Researcher: The target is phosphopantetheine adenylyltransferase, an enzyme of coenzyme A biosynthesis.

Its sequence is: MRVGLYPGTFDPVTNGHLDIIGRAVKLVDKLVIGVAINIGKGPLFSLEERVEILERETAHLKKIAEIEVRPFDSLLMHFARDVNAQMIVRGLRAVADFEYEFQMTAMNQQLDREIETVFLMADPRHQAIASRLVKEIATLGGDIGKFVPPGVAQQLLAKVGKG

The starting minibinder, of 87 residues, is: DDARLEEDYRFVKQAAEVADEILGIPGSGVSWFALVLRFGPDGIAARMRLFNDDDDVLYEVRADEGDSLEDFLDRLRAIRDAVRRRQ

This is the structural model for those sequences.
């Protein structure tokens, strides 16, 4: 059974994250979506909200692979072992991001040489944008509808607009 | 060692760049790629798969642990060049 781990903060989940999840489920029997609990100075969405949104937005993919949304606060490689992951999935927004991701992969290899890292990149026309930038655009009154699902857009606008 | 790791990084980065170029070729049929890396004691093992919209593997290039990553890159370049010639 092939188990993959896709870790992130998902504050909130974006169309870019969902594109990567949609590709990853085709490479595994089970995908664990790891939601980082401790992300520094208070996330905009609570842990419970981030988990609920991920479960909602990935429900249609469960016909392809088993999906588990699971919070974690441990070292990534310890969590990967806890869920029996054979691979860690990373999305690339652009090849320019590859240096950081490669260095992180090399460091993770020092902790566990048996876990592979899978980098997924889609057609450049399906550009991903970081959650931080989506939140920034929303805070400034910009249109976020192309970057997140409609339900997420409504939730994000409520949080920054006081609704 | 560090010199080997830095050289390996450059080859793998260029392989990702070539795969990205193939995605951008009109009529290539390639819509996404997966690059799998595994760090081993004898070097990096790498596998590149290029997929169409139906998730069929159109092209695959593999370097086992200890294989030349330069050869891995050159095989991807050959795919890119062949795809360009068909256009």
């Amino acid at each position: 059974m092939r188990v993959g781990l896709y870790p992130g903060t998902f504050d909130p989940v974006t169309n870019g994250h969902l594109d990567i999840i949609g590709r990853a489920v085709k490479l595994v029997d089970k995908l664990v979506i790891g939601v980082a609990i401790n992300i520094g100075k208070g996330p905009l969405f609570s842990l419970e909200e981030r988990v609920e949104i991920l479960e909602r937005e990935t429900a249609h993919l469960k016909k392809i692979a088993e999906i588990e949304v699971r919070p974690f606060d441990s070292l990534l490689m310890h969590f990967a072992r806890d869920v029996n992951a054979q691979m860690i999935v990373r999305g690339l927004r652009a090849v320019a991001d590859f240096e950081y991701e490669f260095q992180m992969t090399a460091m993770n290899q020092q902790l566990d040489r048996e876990i592979e890292t899978v980098f997924l990149m889609a057609d450049p026309r399906h550009q991903a944008i970081a959650s931080r930038l989506v939140k920034e655009i929303a805070t400034l009154g910009g249109d976020i509808g192309k970057f997140v699902p409609p339900g997420v857009a409504q939730q994000l606008l409520a949080k920054v607009g006081k609704g | 060692d560090d010199a080997r790791l830095e050289e390996d990084y450059r080859f793998v980065k260029q392989a990702a760049e070539v795969a990205d170029e193939i995605l951008g070729i009109p009529g290539s049929g390639v819509s996404w790629f997966a690059l799998v890396l595994r760090f081993g004691p004898d070097g990096i093992a790498a596998r590149m798969r290029l997929f169409n919209d139906d998730d069929d593997v159109l092209y695959e290039v593999r370097a086992d642990e200890g294989d030349s990553l330069e050869d891995f890159l050159d095989r991807l370049r050959a795919i890119r060049d062949a795809v360009r010639r068909r256009q």

Where does it sit?

Modeller: Its first strand pairs with the target's backbone from T117 to M121, while its first helix covers the target's V95, F98 and F102. All structures and outcomes here are computed, not measured.

Researcher: The starting design is our incumbent. Binder I44, on the second strand, touches target F102. Does predicted binding rise after I44→M?

Modeller: No, it stays flat, so isoleucine remains. Methionine also reaches F102, suggesting that either hydrophobic side chain serves.

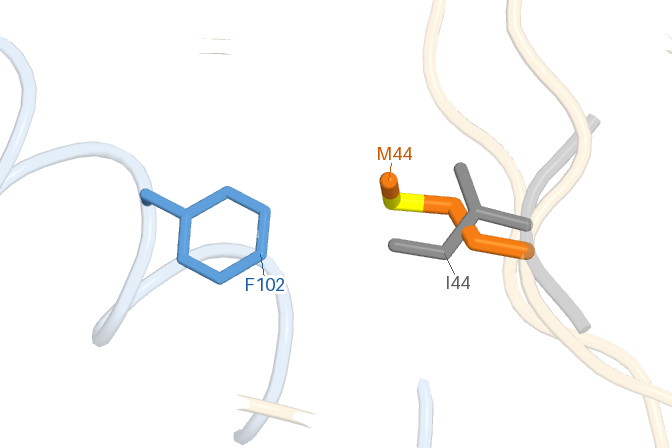
I44→M beside target F102, with the old side chain gray, the new one orange and target residues blue. In every panel, a dashed line is a polar contact in that particular model; the text follows the consensus of the predictions, so the two can differ.

Researcher: R38, on the binder's first strand, touches target E116 and forms a salt bridge with E114. Where does R38→W land relative to the incumbent?

Modeller: Below it, in the predictions. Tryptophan hydrogen-bonds to E116 but loses E114. A bulky ring probably suits this acidic patch poorly.

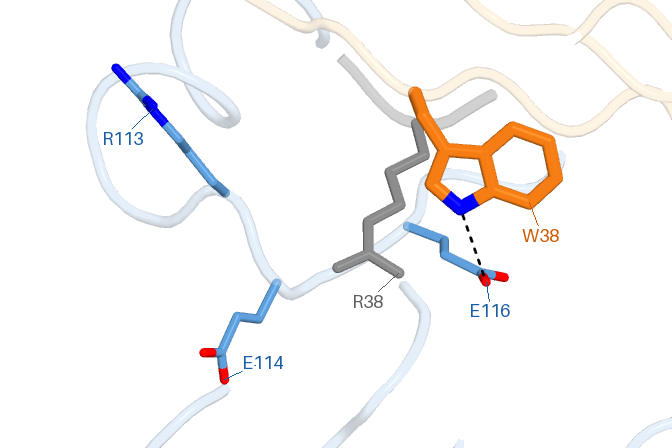
R38→W with target R113, E114 and E116.

Researcher: On that strand, W32 touches target R23 and A122, while L35 touches target F98 and pairs with F119's backbone. Would one anticipate weaker binding from W32→E/L35→M?

Modeller: Yes, much weaker binding is anticipated. Methionine preserves leucine's contacts, whereas glutamate forms a salt bridge with R23 but leaves A122. Losing tryptophan's broad surface may be the cost, though neither mutation is isolated.

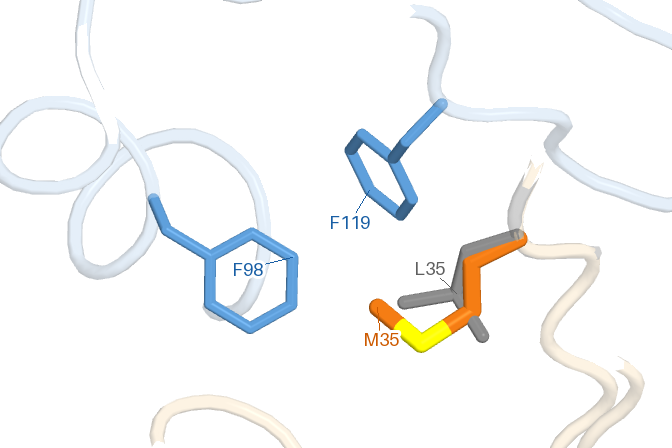
L35→M with target F98 and F119.

Researcher: V12, in the binder's first helix, rests against target F98. Does modelled binding rise after V12→K?

Modeller: No, it falls. Lysine shifts to target F102, which binder L5 and L37 stop touching, and binder L35 loses F98. A long, charged side chain likely disturbs this hydrophobic cluster.

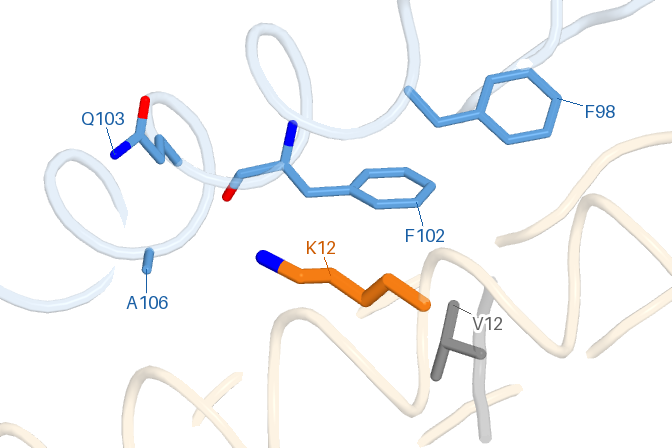
V12→K with target F98, F102, Q103 and A106.

Researcher: The binder's helical L5 touches target F102, and R38 still bridges to E114. Where does L5→F/R38→Q land?

Modeller: On par with the incumbent, by prediction, so neither is kept. Phenylalanine adds target Q103 and A106; glutamine trades the salt bridge for a hydrogen bond to target R113's backbone. The mutations may be individually neutral or may cancel.

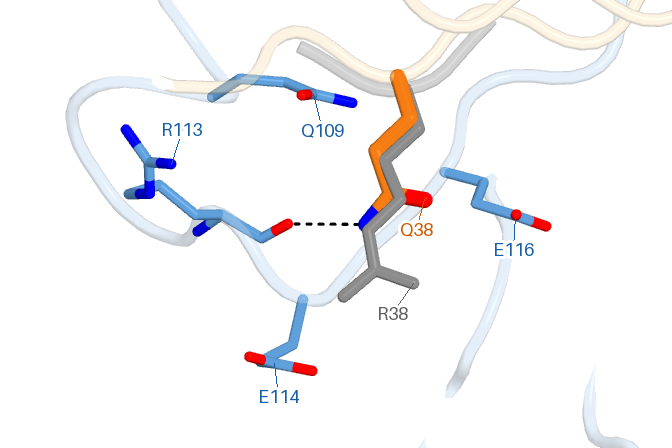
R38→Q with target Q109, R113, E114 and E116.

Researcher: Binder L37 touches target F102 and F119 and pairs with T117's backbone. Would one expect W32→E/L37→T, which also removes the ring beside R23, to bind less well?

Modeller: Yes, far weaker binding is expected. No reliable bound arrangement emerges, so new contacts are unknown. Both mutations remove nonpolar surface, a plausible cause.

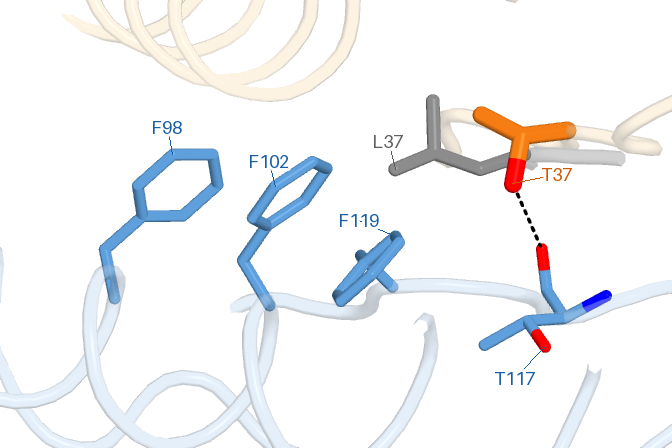
L37→T with target F98, F102, T117 and F119.

Researcher: The binder's helical Y9 covers target F98, E99 and F102, with L35 also against F98. Does predicted binding rise after Y9→R/L35→E?

Modeller: No, it falls sharply, and the binder's placement becomes uncertain. Burying charges against the target's aromatic rings is probably costly.

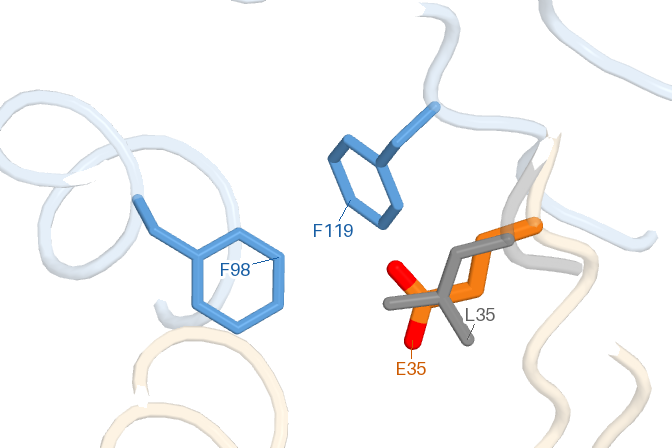
L35→E, laid onto the earlier design's pose, with target F98 and F119.

Researcher: Further along the binder's strand, F39 touches target F102, T105, A106 and Q109. Where does L35→F/F39→M land?

Modeller: Level with the incumbent in the predictions, so it is not adopted. Methionine retains those neighbours and adds a backbone hydrogen bond to Q109, while F35 loses target F98. A gain may offset a loss.

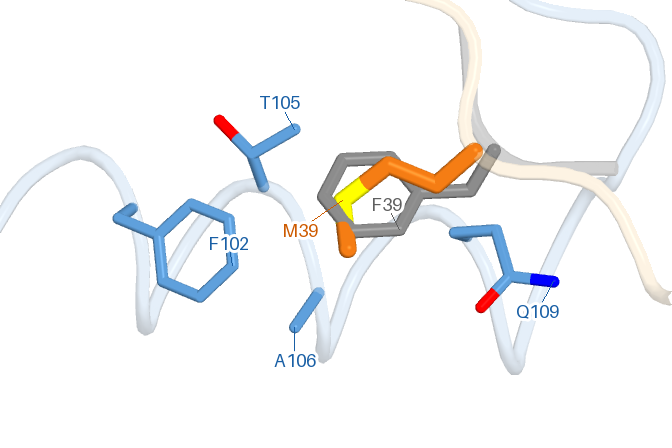
F39→M with target F102, T105, A106 and Q109.

Researcher: W32→D/F39→V replaces the binder's rings beside target R23 and F102. Would one anticipate weaker binding?

Modeller: Yes, a large loss is anticipated. Aspartate forms a salt bridge with R23 but loses target A122, valine misses target A106, and the backbone bond to target M121 disappears. Smaller side chains may leave both ends of the strand poorly supported.

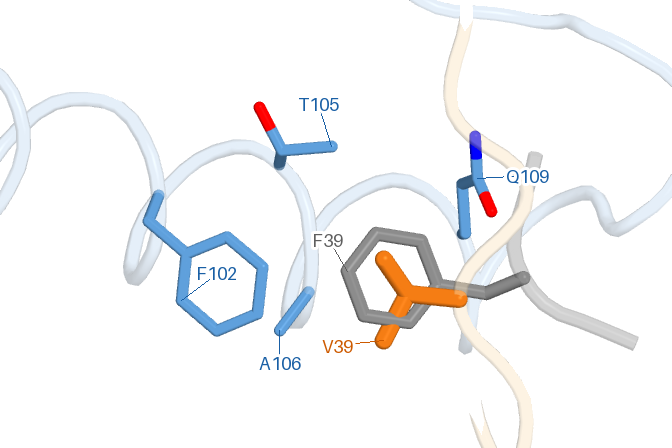
F39→V with target F102, T105, A106 and Q109.

Researcher: Binder F33, on the same strand, lies against target M121 and pairs with its backbone. Does computed binding rise after F33→L?

Modeller: Yes, greatly, and this variant replaces the starting design as incumbent. Leucine keeps both interactions, while binder L37 loses its backbone bond to T117. The contacts do not explain the gain; perhaps leucine fits more comfortably.

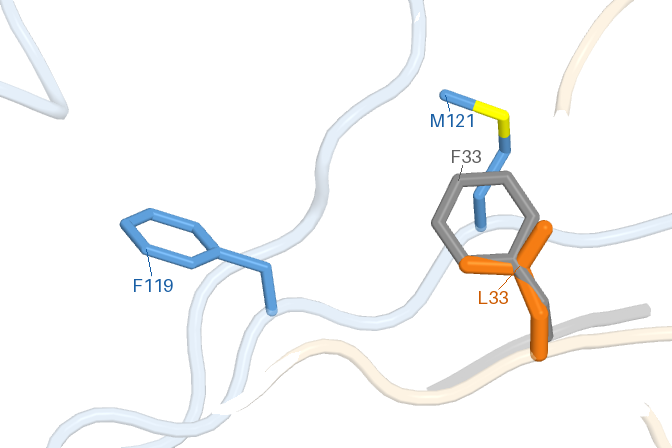
F33→L with target F119 and M121.

Researcher: Binder L35 now touches both target F98 and F119. Where does L35→F alone land?

Modeller: Below the incumbent, as modelled. The backbone bond survives, but side-chain contact with both rings goes. As in the earlier F35 variant, binder K13 loses F98 and L37 loses F102, suggesting that phenylalanine is too bulky here.

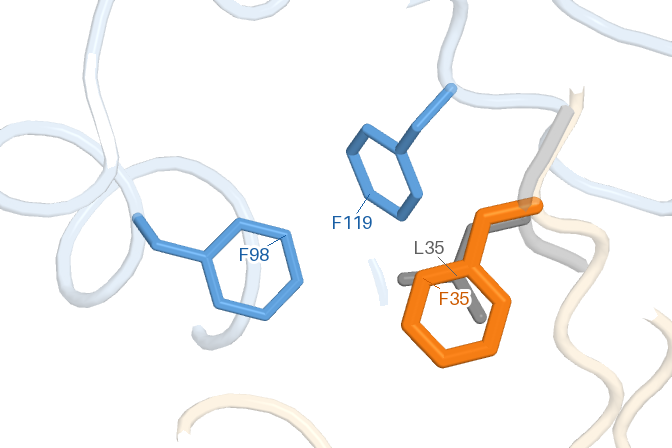
L35→F with target F98 and F119.

Researcher: In the binder's first helix, A16 only grazes target M121 and G24 has no consistent partner. Would one anticipate weaker binding from A16→L/G24→Q?

Modeller: No, one would anticipate better binding, and both join the incumbent. Leucine reaches target L92, V95 and F98, glutamine meets target P124, and the T117 backbone bond returns. The larger side chains probably fill empty space, though their separate contributions are unknown.

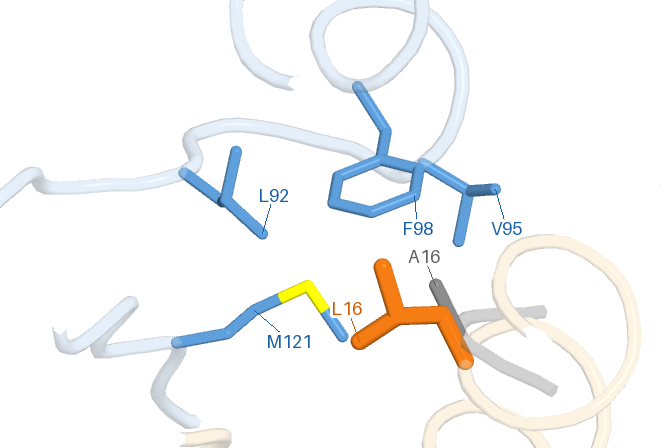
A16→L with target L92, V95, F98 and M121.

Researcher: On the binder, helix residue D20 touches target V95 and M121, and strand residue V36 touches target E116 and V118. Does predicted binding rise after D20→V/V36→N?

Modeller: Yes, it rises, and both carry forward. Valine sits against M121 and P124, asparagine adds a hydrogen bond to E116, and binder Q24 gains one to target D123. Removing charge from a nonpolar patch could help, as could giving E116 a polar partner.

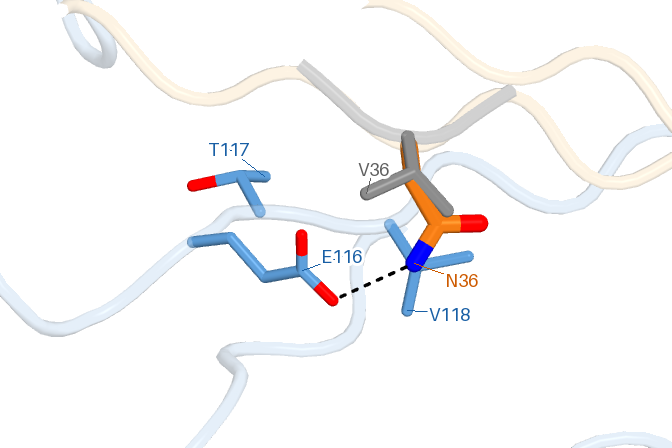
V36→N with target E116, T117 and V118.

Researcher: Binder Y9 still covers target F98, E99 and F102, while L16 touches V95 and F98. Where does Y9→N/L16→K land?

Modeller: Far below the incumbent, by prediction. Asparagine retains only F102. Lysine hydrogen-bonds to the target backbone at A94 and A96 but leaves V95. Those bonds apparently cannot repay the lost hydrophobic cover.

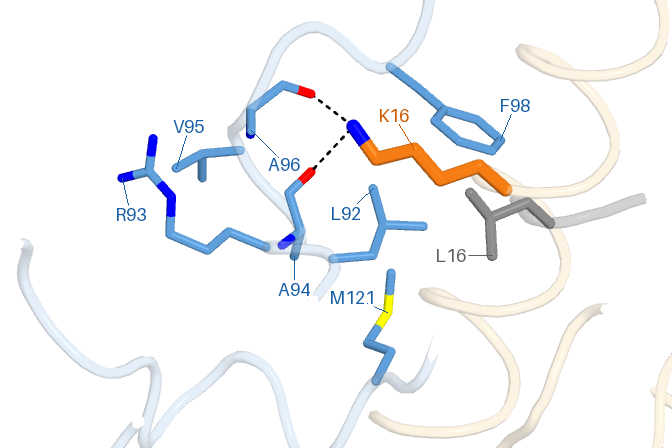
L16→K with target residues including A94, V95, A96, F98 and M121.

Researcher: Y9→V/L37→H replaces that same tyrosine and the binder leucine now touching target F98, F102 and F119. Would one expect weaker binding?

Modeller: Yes, weaker binding is expected. Valine reaches only F102; histidine gains hydrogen bonds to target T105 and T117. Both lose F98, which may outweigh the new polar contacts.

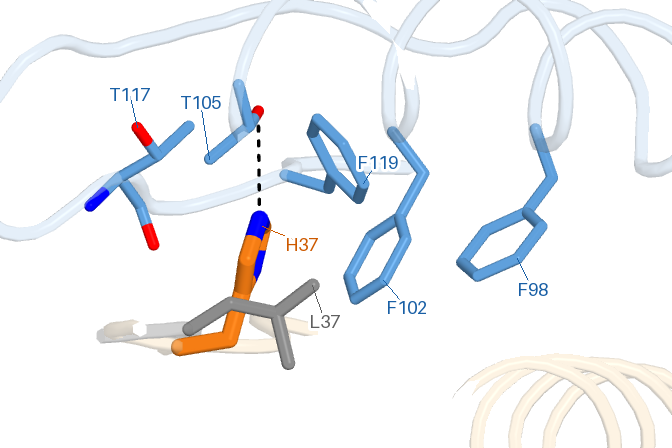
L37→H with target F98, F102, T105, T117 and F119.

Researcher: Which design is best overall?

Modeller: The one carrying A16→L/D20→V/G24→Q/F33→L/V36→N. It is predicted to bind far better than the start, with a confidently modelled interface.

Its sequence is: DDARLEEDYRFVKQALEVAVEILQIPGSGVSWLALNLRFGPDGIAARMRLFNDDDDVLYEVRADEGDSLEDFLDRLRAIRDAVRRRQ

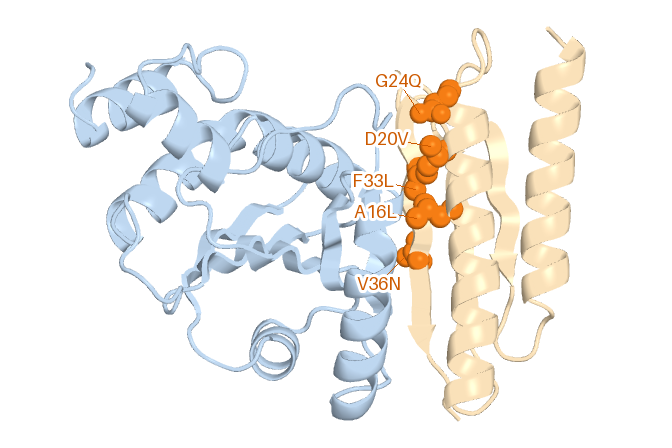
The final complex, with the target pale blue, the binder pale orange and side chains that differ from the start as orange spheres.

Researcher: What does this target want from a binder?

Modeller: The predictions favor a strand paired with target T117, F119 and M121, plus hydrophobic cover over V95, F98 and F102. Binder L5, Y9, V12, L16, L35, L37 and F39 supply most of that cover. Leucine is preferred to phenylalanine at binder positions 33 and 35, while 44 accepts isoleucine or methionine.

Around the edge, they favor binder W32 against target R23, a nonpolar V20 near M121, and the amides Q24 and N36 facing D123 and E116, although that evidence comes from paired mutations. They disfavor charged or polar replacements in the hydrophobic centre and tryptophan at binder position 38. Shrinking binder Y9 or trading W32 for an acid also appears best avoided, even when a salt bridge results.